# Antibody mutations at a helix-and-strand surface of an ArsR family regulator

The antibody Fv described here covered a surface of helix and strand on an ArsR family transcriptional regulator from *Ignisphaera*. Methionine, leucine, isoleucine and aromatic side chains formed a hydrophobic patch there, with lysines and glutamates nearby. All structures and binding outcomes below were computed, not measured.

Target sequence: MFVKRRIQQKILEYLKERGEATDKELLEIIGKEFSISYTDLLKILMYLEIEGYIEVKLLKDSFNIVQKTASKRRIL

Starting antibody: VH: EVQLVQSGAEVKKPGSSVKVSCKASGGDFSLNYISWVRQAPGQGLEWMGVINPGIDHTNYAQKFQGRVTITADESTSTAYMELSSLRSEDTAVYYCARRIVGTDWIDYWGQGTLVTVSS VL: NFMLTQPHSVSESPGKTVTISCTRSSGSIGSYPVQWYQQRPGSAPTTVIYEDEKRPSGVPDRFSGSIDSSSNSASLTISGLKTEDEADYYCQSRGSNRLIMVFGGGTKLTVL

Folding the sequences together gives this model.
């Protein structure tokens, strides 16, 4: 379904501008436009990491998401 | 407390398959990576592959591509590793190992499952 | 693709200090975190160092890890050696694909 791809694109656009974000920030931003659960957001983030677009780092009570440099990622 | 409990030892003939289970208790199974690592007698640790149960995604070491299948069942919090076309050099202890999403290190190892391949 | 090379064995007396090296064949050792695992005979491995230098809870501070960019290697240092430290030690790291784990060949530590 194209909704998932649109959410992925919004996440990557936000990270291109900001460089990084927390999972909570992304849930807030994406939630303004899309109906998404926290669990579904985490699954999308895991997919983006597997495909090489982002790196996820566990913090104490959240995740930090960092856009990978062009030399370390595949093109969507 | 997190535990990874594996199925018992197995004796197999060459050419057959083995399926080892790894039941996780504690933690959030869908936020884990479950890796499979084997160790032949007197040898080092050898990474075989990984599954993320939450998105049903696998990645296999090139050496095992085509012979290994790693699966998971979220409802039972259990991961499985199946190795086919067994040879005597597949005799090893097989470990499952947990890594939490967002980390690069294994925090819990299963107890190991000895698989012996002999004619 | 890369390899991690460790000495096959090291030995040292109780109370002394030993260092186990882990040399990366390609790419910088400092680009990706290095882990160290201890495996006693008949047991599953356990983590003694993660992210180059950090210790999990319960690991004594006589275990330390370090990175040397000039030799492209990581080191596990164990001071105040005890007979219980006799084990196999494996380093581990990754490349750009976070899913892949690469282990060193392992080092047998003998405490004489």

Antibody residues carry H: (heavy chain) or L: (light chain), and target residues have no prefix. Numbering runs sequentially along each chain, following no antibody scheme.

At the start, H:Leu31, H:Ile55 and H:Val101 gathered around target Met46, while L:Glu51, L:Arg94 and L:Arg98 formed salt bridges with Lys57, Glu55 and Glu49, respectively. Each mutant was built on and compared with the template, meaning the best design so far.

## H:G102V + L:R94K

This pair, in CDR-H3 and CDR-L3, was predicted to bind far more weakly. In the template, H:Gly102 made a backbone-to-backbone hydrogen bond with Leu58, and L:Arg94 paired with Glu55. The mutant could not be placed reliably on the target. Valine may have crowded the strand, or the shorter lysine may have reached Glu55 poorly.

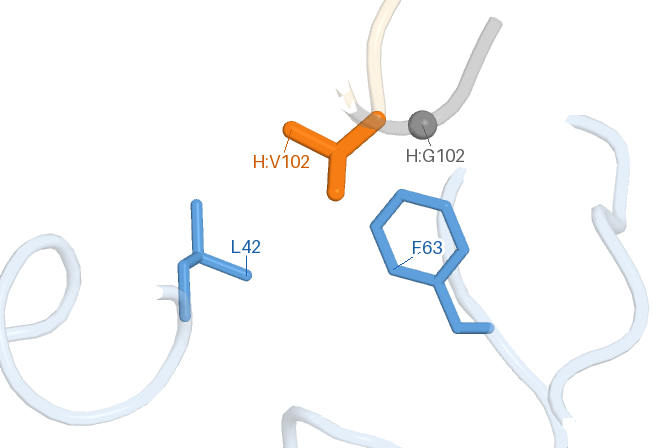
H:G102V near target Leu42 and Phe63, with the old binder overlaid on the new pose, the old side chain gray, the new one orange and target residues blue. These views use one predicted model apiece and draw its polar contacts as dashes; the text counts only contacts that most of the models share.

## H:V101F

H:V101F brought a large predicted gain and became the template. Valine at this CDR-H3 position had touched only Met46, whereas phenylalanine reached Leu45, Met46, Val56 and Phe63. The ring probably filled hydrophobic space between helix and strand, outweighing a new close approach of two positive charges, L:Lys54 and Lys57.

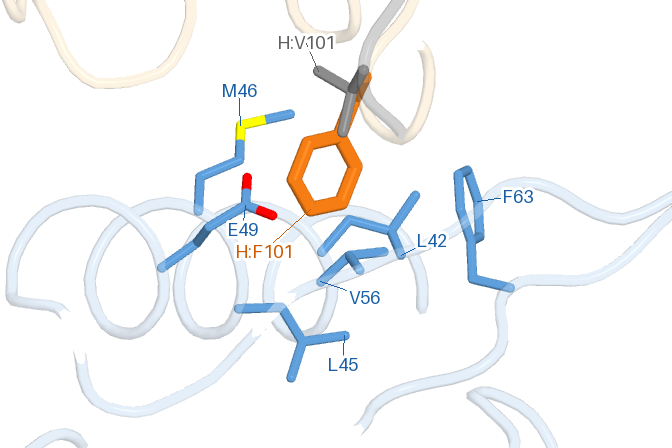
H:V101F among target Leu42, Leu45, Met46, Glu49, Val56 and Phe63.

## H:H57S

Predicted affinity decreased with H:H57S in CDR-H2. Serine still touched Ile50, as histidine had, and H:Tyr33 even gained contact with Ile50 and a hydrogen bond to Glu49. The contacts did not explain the loss, although a small polar side chain might cover Ile50 less well.

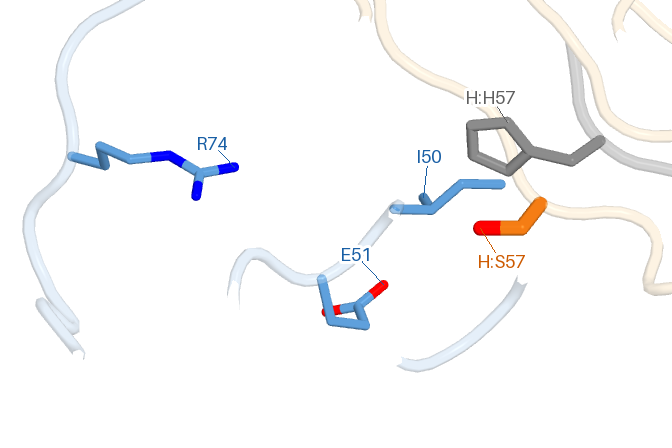
H:H57S with target Ile50, Glu51 and Arg74.

## H:G54L + H:I100V

Together, these mutations were predicted to boost binding, and both were carried forward. In CDR-H2, glycine had only grazed Lys43, but leucine lay against Thr39, Lys43 and Met46. In CDR-H3, H:Val100 remained as marginal to Leu58 as isoleucine had been. H:Leu31 also gained contact with Phe63. Extra nonpolar coverage of the helix seemed the likelier cause, though neither mutation was tried alone.

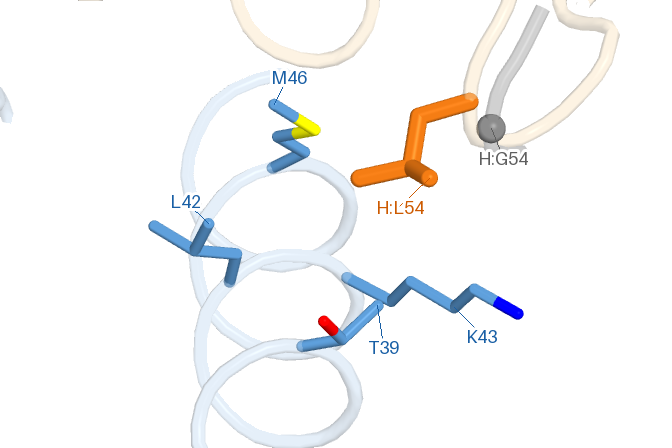
H:G54L with target Thr39, Leu42, Lys43 and Met46.

## H:H57F

H:H57F was predicted to be tolerated, without displacing the template. One ring replaced another against Ile50, apparently doing a similar job, while L:Arg98 lost some packing against Glu49.

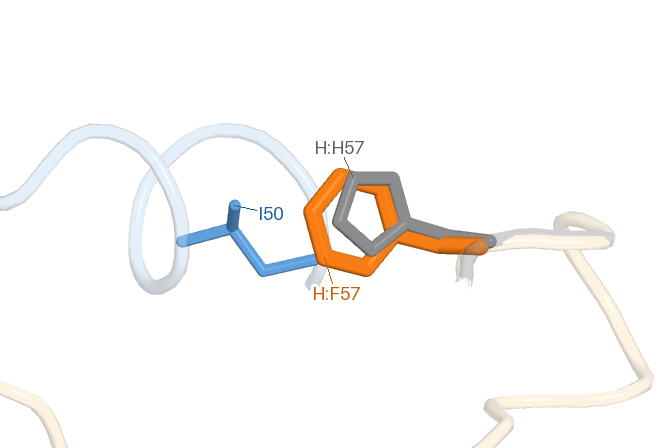
H:H57F beside target Ile50.

## H:N52T + H:I55F

This CDR-H2 pair was predicted to be severely damaging. H:Asn52 had scarcely reached Met46, whereas threonine contacted Met46 and Ile50. H:Ile55 had rested on Lys43, Met46 and Tyr47, and phenylalanine exchanged Lys43 for Ile50. H:Tyr33 gained contact with Met46 and a hydrogen bond to Glu49, but H:Leu31 lost Phe63. The bulky ring may have shifted the antibody on the helix, although the two mutations were not separated.

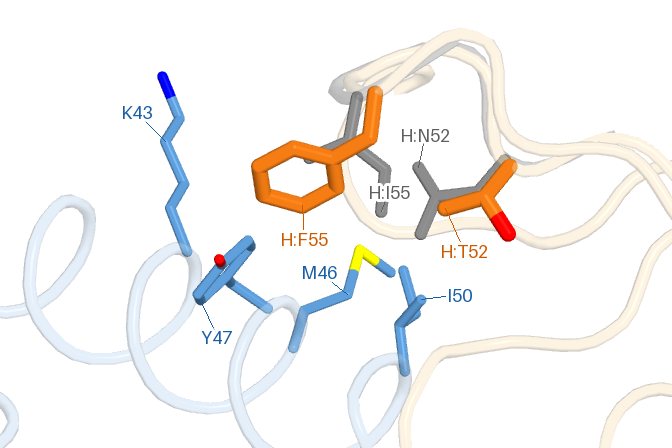
H:N52T + H:I55F near target Lys43, Met46, Tyr47 and Ile50, with the old binder overlaid on the new pose.

## H:N52I

The H:N52I mutant was predicted to bind more tightly and became the template. Isoleucine turned asparagine's glancing contact with Met46 into packing against both Met46 and Ile50, and H:Phe101 additionally reached Leu42. A hydrocarbon side chain presumably suited these nonpolar neighbors better than an amide, which needs hydrogen-bond partners when buried.

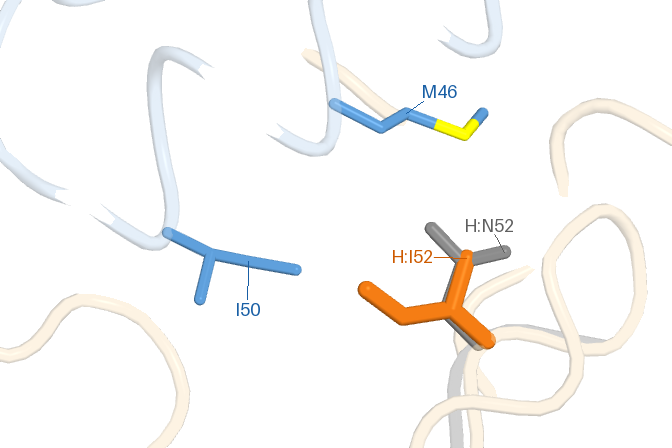
H:N52I beside target Met46 and Ile50.

## L:N97I

Predicted affinity held steady with L:N97I, which was not kept. Asparagine at this CDR-L3 position had no consistent target partner. Isoleucine leaned on Arg74, near the target's C-terminus, perhaps too peripheral a contact to matter.

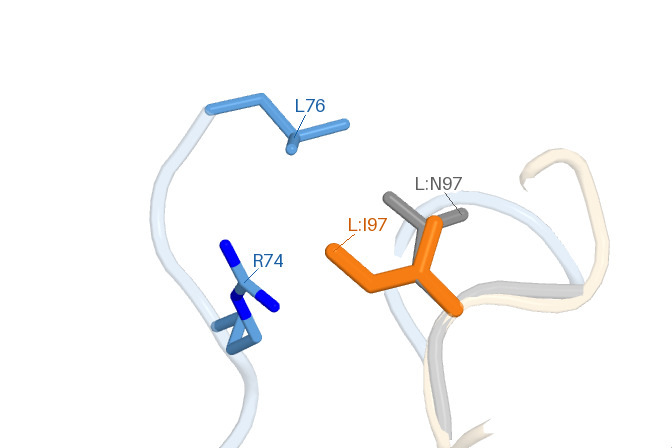
L:N97I near target Arg74 and Leu76.

## H:Y33I + L:N97F

This pair gave neither a predicted gain nor a loss. In CDR-H1, isoleucine gave up tyrosine's faint contacts with Met46 and Glu49. L:Phe97 reached Leu76, where asparagine had been unengaged, and H:Val100 settled against Leu58. These changes may have been minor or may have canceled out.

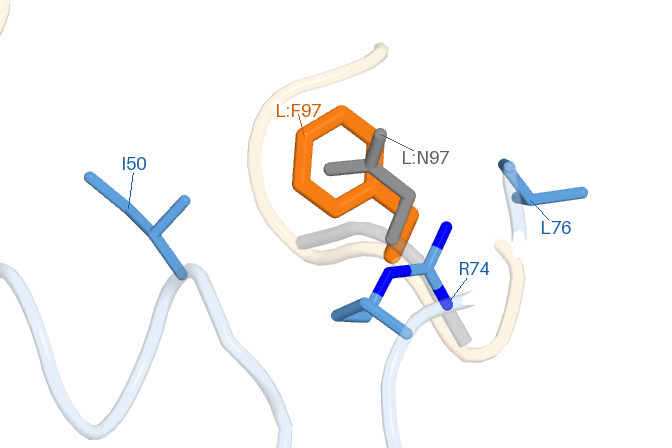
L:N97F with target Ile50, Arg74 and Leu76.

## L:M101Y

L:M101Y left predicted binding essentially unchanged. Neither methionine nor tyrosine at this CDR-L3 position made lasting contact with the target, which probably explained the indifference.

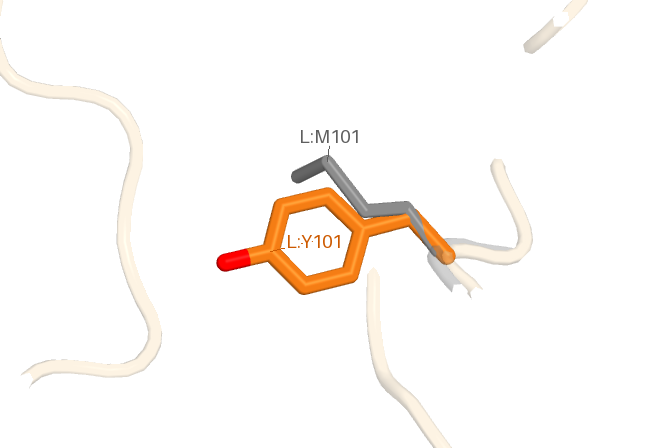
L:M101Y, with no target residue close enough to draw.

## H:H57I

The H:H57I mutant was predicted to bind about as tightly as the template. Isoleucine kept histidine's contact with Ile50 and added Tyr47. Taken with serine and phenylalanine, this suggested that the position needed some bulk, but not necessarily a ring.

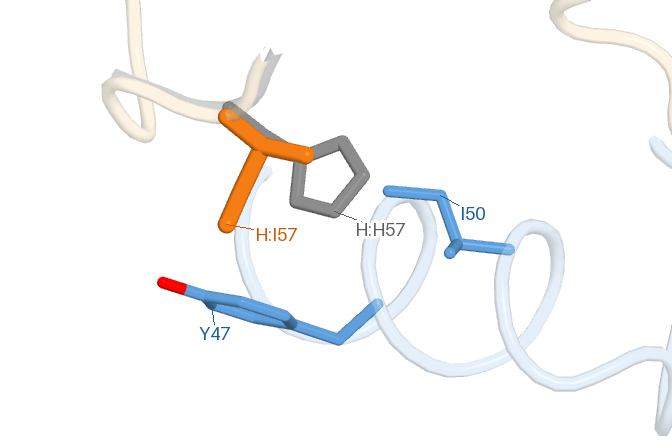
H:H57I beside target Tyr47 and Ile50.

## L:N97S + L:R98K

These neighboring CDR-L3 mutations were predicted to be tolerated. Serine, like asparagine, found no stable partner. Lysine preserved arginine's salt bridge with Glu49 and hydrogen bond to the Val56 backbone, and also lay against Glu49 and Glu55. Either long, positive side chain appeared to serve.

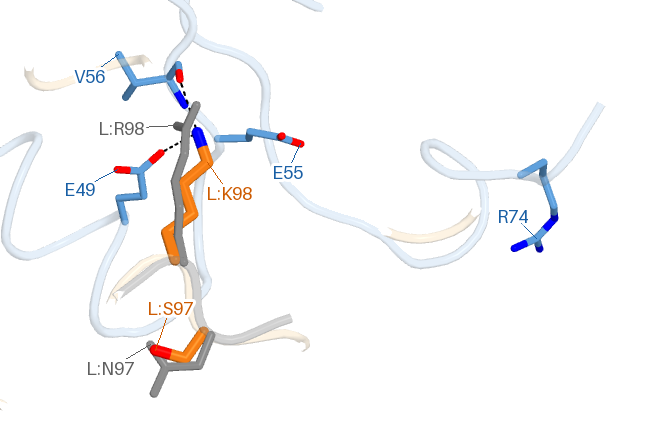
L:N97S + L:R98K with target Glu49, Glu55, Val56 and Arg74.

## L:N97R

L:N97R made no appreciable difference to predicted affinity. Arginine engaged the target no more steadily than asparagine had, so its added charge probably stayed in solvent.

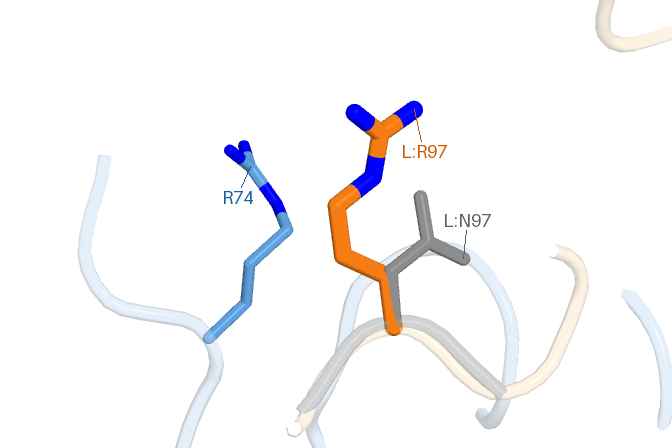
L:N97R near target Arg74.

## L:N97S + L:R98N

This combination was predicted to be neutral. L:Ser97 again had no regular partner. L:Asn98 touched and hydrogen-bonded to Glu49, but arginine's salt bridge and its bond to the Val56 backbone disappeared, as did the bridge between L:Arg94 and Glu55. Those charge pairs may have contributed little overall, because forming them costs favorable interactions with water.

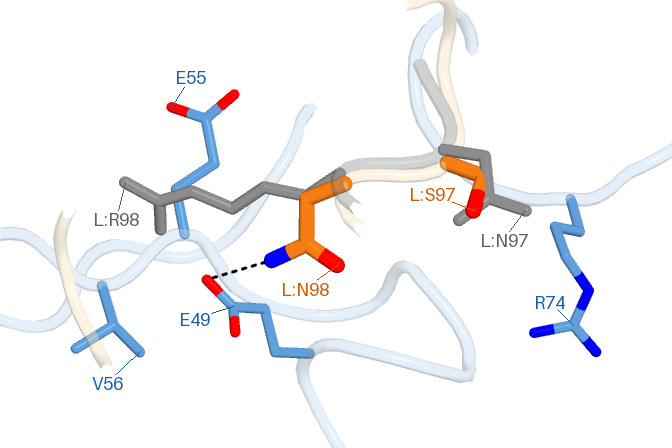
L:N97S + L:R98N with target Glu49, Glu55, Val56 and Arg74.

## H:G102A + L:R98Y

These two mutations were predicted to diminish binding. Alanine pressed against Val56, Lys57, Leu58 and Phe63 but lacked glycine's backbone hydrogen bond to Leu58. Tyrosine rested on Glu49 without arginine's polar bonds, and L:Arg94 lost its bridge to Glu55. Similar light-chain losses had been tolerated with L:Asn98, so alanine was the stronger suspect, although a cost from tyrosine's bulk could not be excluded.

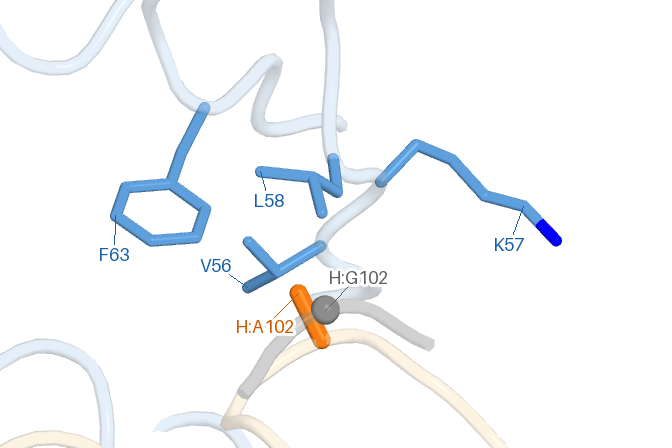
H:G102A with target Val56, Lys57, Leu58 and Phe63.

## The final template

The best design overall carried H:N52I + H:G54L + H:I100V + H:V101F. It was predicted to bind far more tightly than the starting antibody, and its interface was modeled with confidence.

Final antibody: VH: EVQLVQSGAEVKKPGSSVKVSCKASGGDFSLNYISWVRQAPGQGLEWMGVIIPLIDHTNYAQKFQGRVTITADESTSTAYMELSSLRSEDTAVYYCARRVFGTDWIDYWGQGTLVTVSS VL: NFMLTQPHSVSESPGKTVTISCTRSSGSIGSYPVQWYQQRPGSAPTTVIYEDEKRPSGVPDRFSGSIDSSSNSASLTISGLKTEDEADYYCQSRGSNRLIMVFGGGTKLTVL

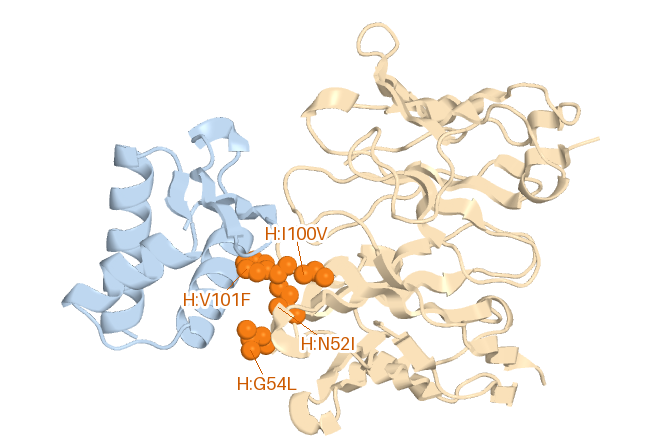
The whole final complex, with the target pale blue, the antibody pale orange and side chains that differ from the start as orange spheres.

## What this target wants from a binder

The predictions favored hydrophobic coverage around target Met46. The clearest gains came from an aromatic ring at H:101, spanning helix and strand, and from isoleucine at H:52, against Met46 and Ile50. Leucine at H:54 probably helped too, although it arrived together with H:I100V. Position H:57 accepted histidine, phenylalanine or isoleucine, while small, polar serine was disfavored.

The predictions also favored keeping glycine at H:102, with its backbone bond to Leu58, and isoleucine at H:55. Enlarging either accompanied a predicted loss, though always in a double mutant.

The light chain offered little to gain. Position L:97 tolerated varied chemistry, L:101 accepted tyrosine, and L:98 accepted lysine or asparagine alongside L:Ser97, each keeping a polar bond to Glu49. Overall, the predictions favored filling the central hydrophobic patch while avoiding extra bulk where the antibody backbone met the target strand.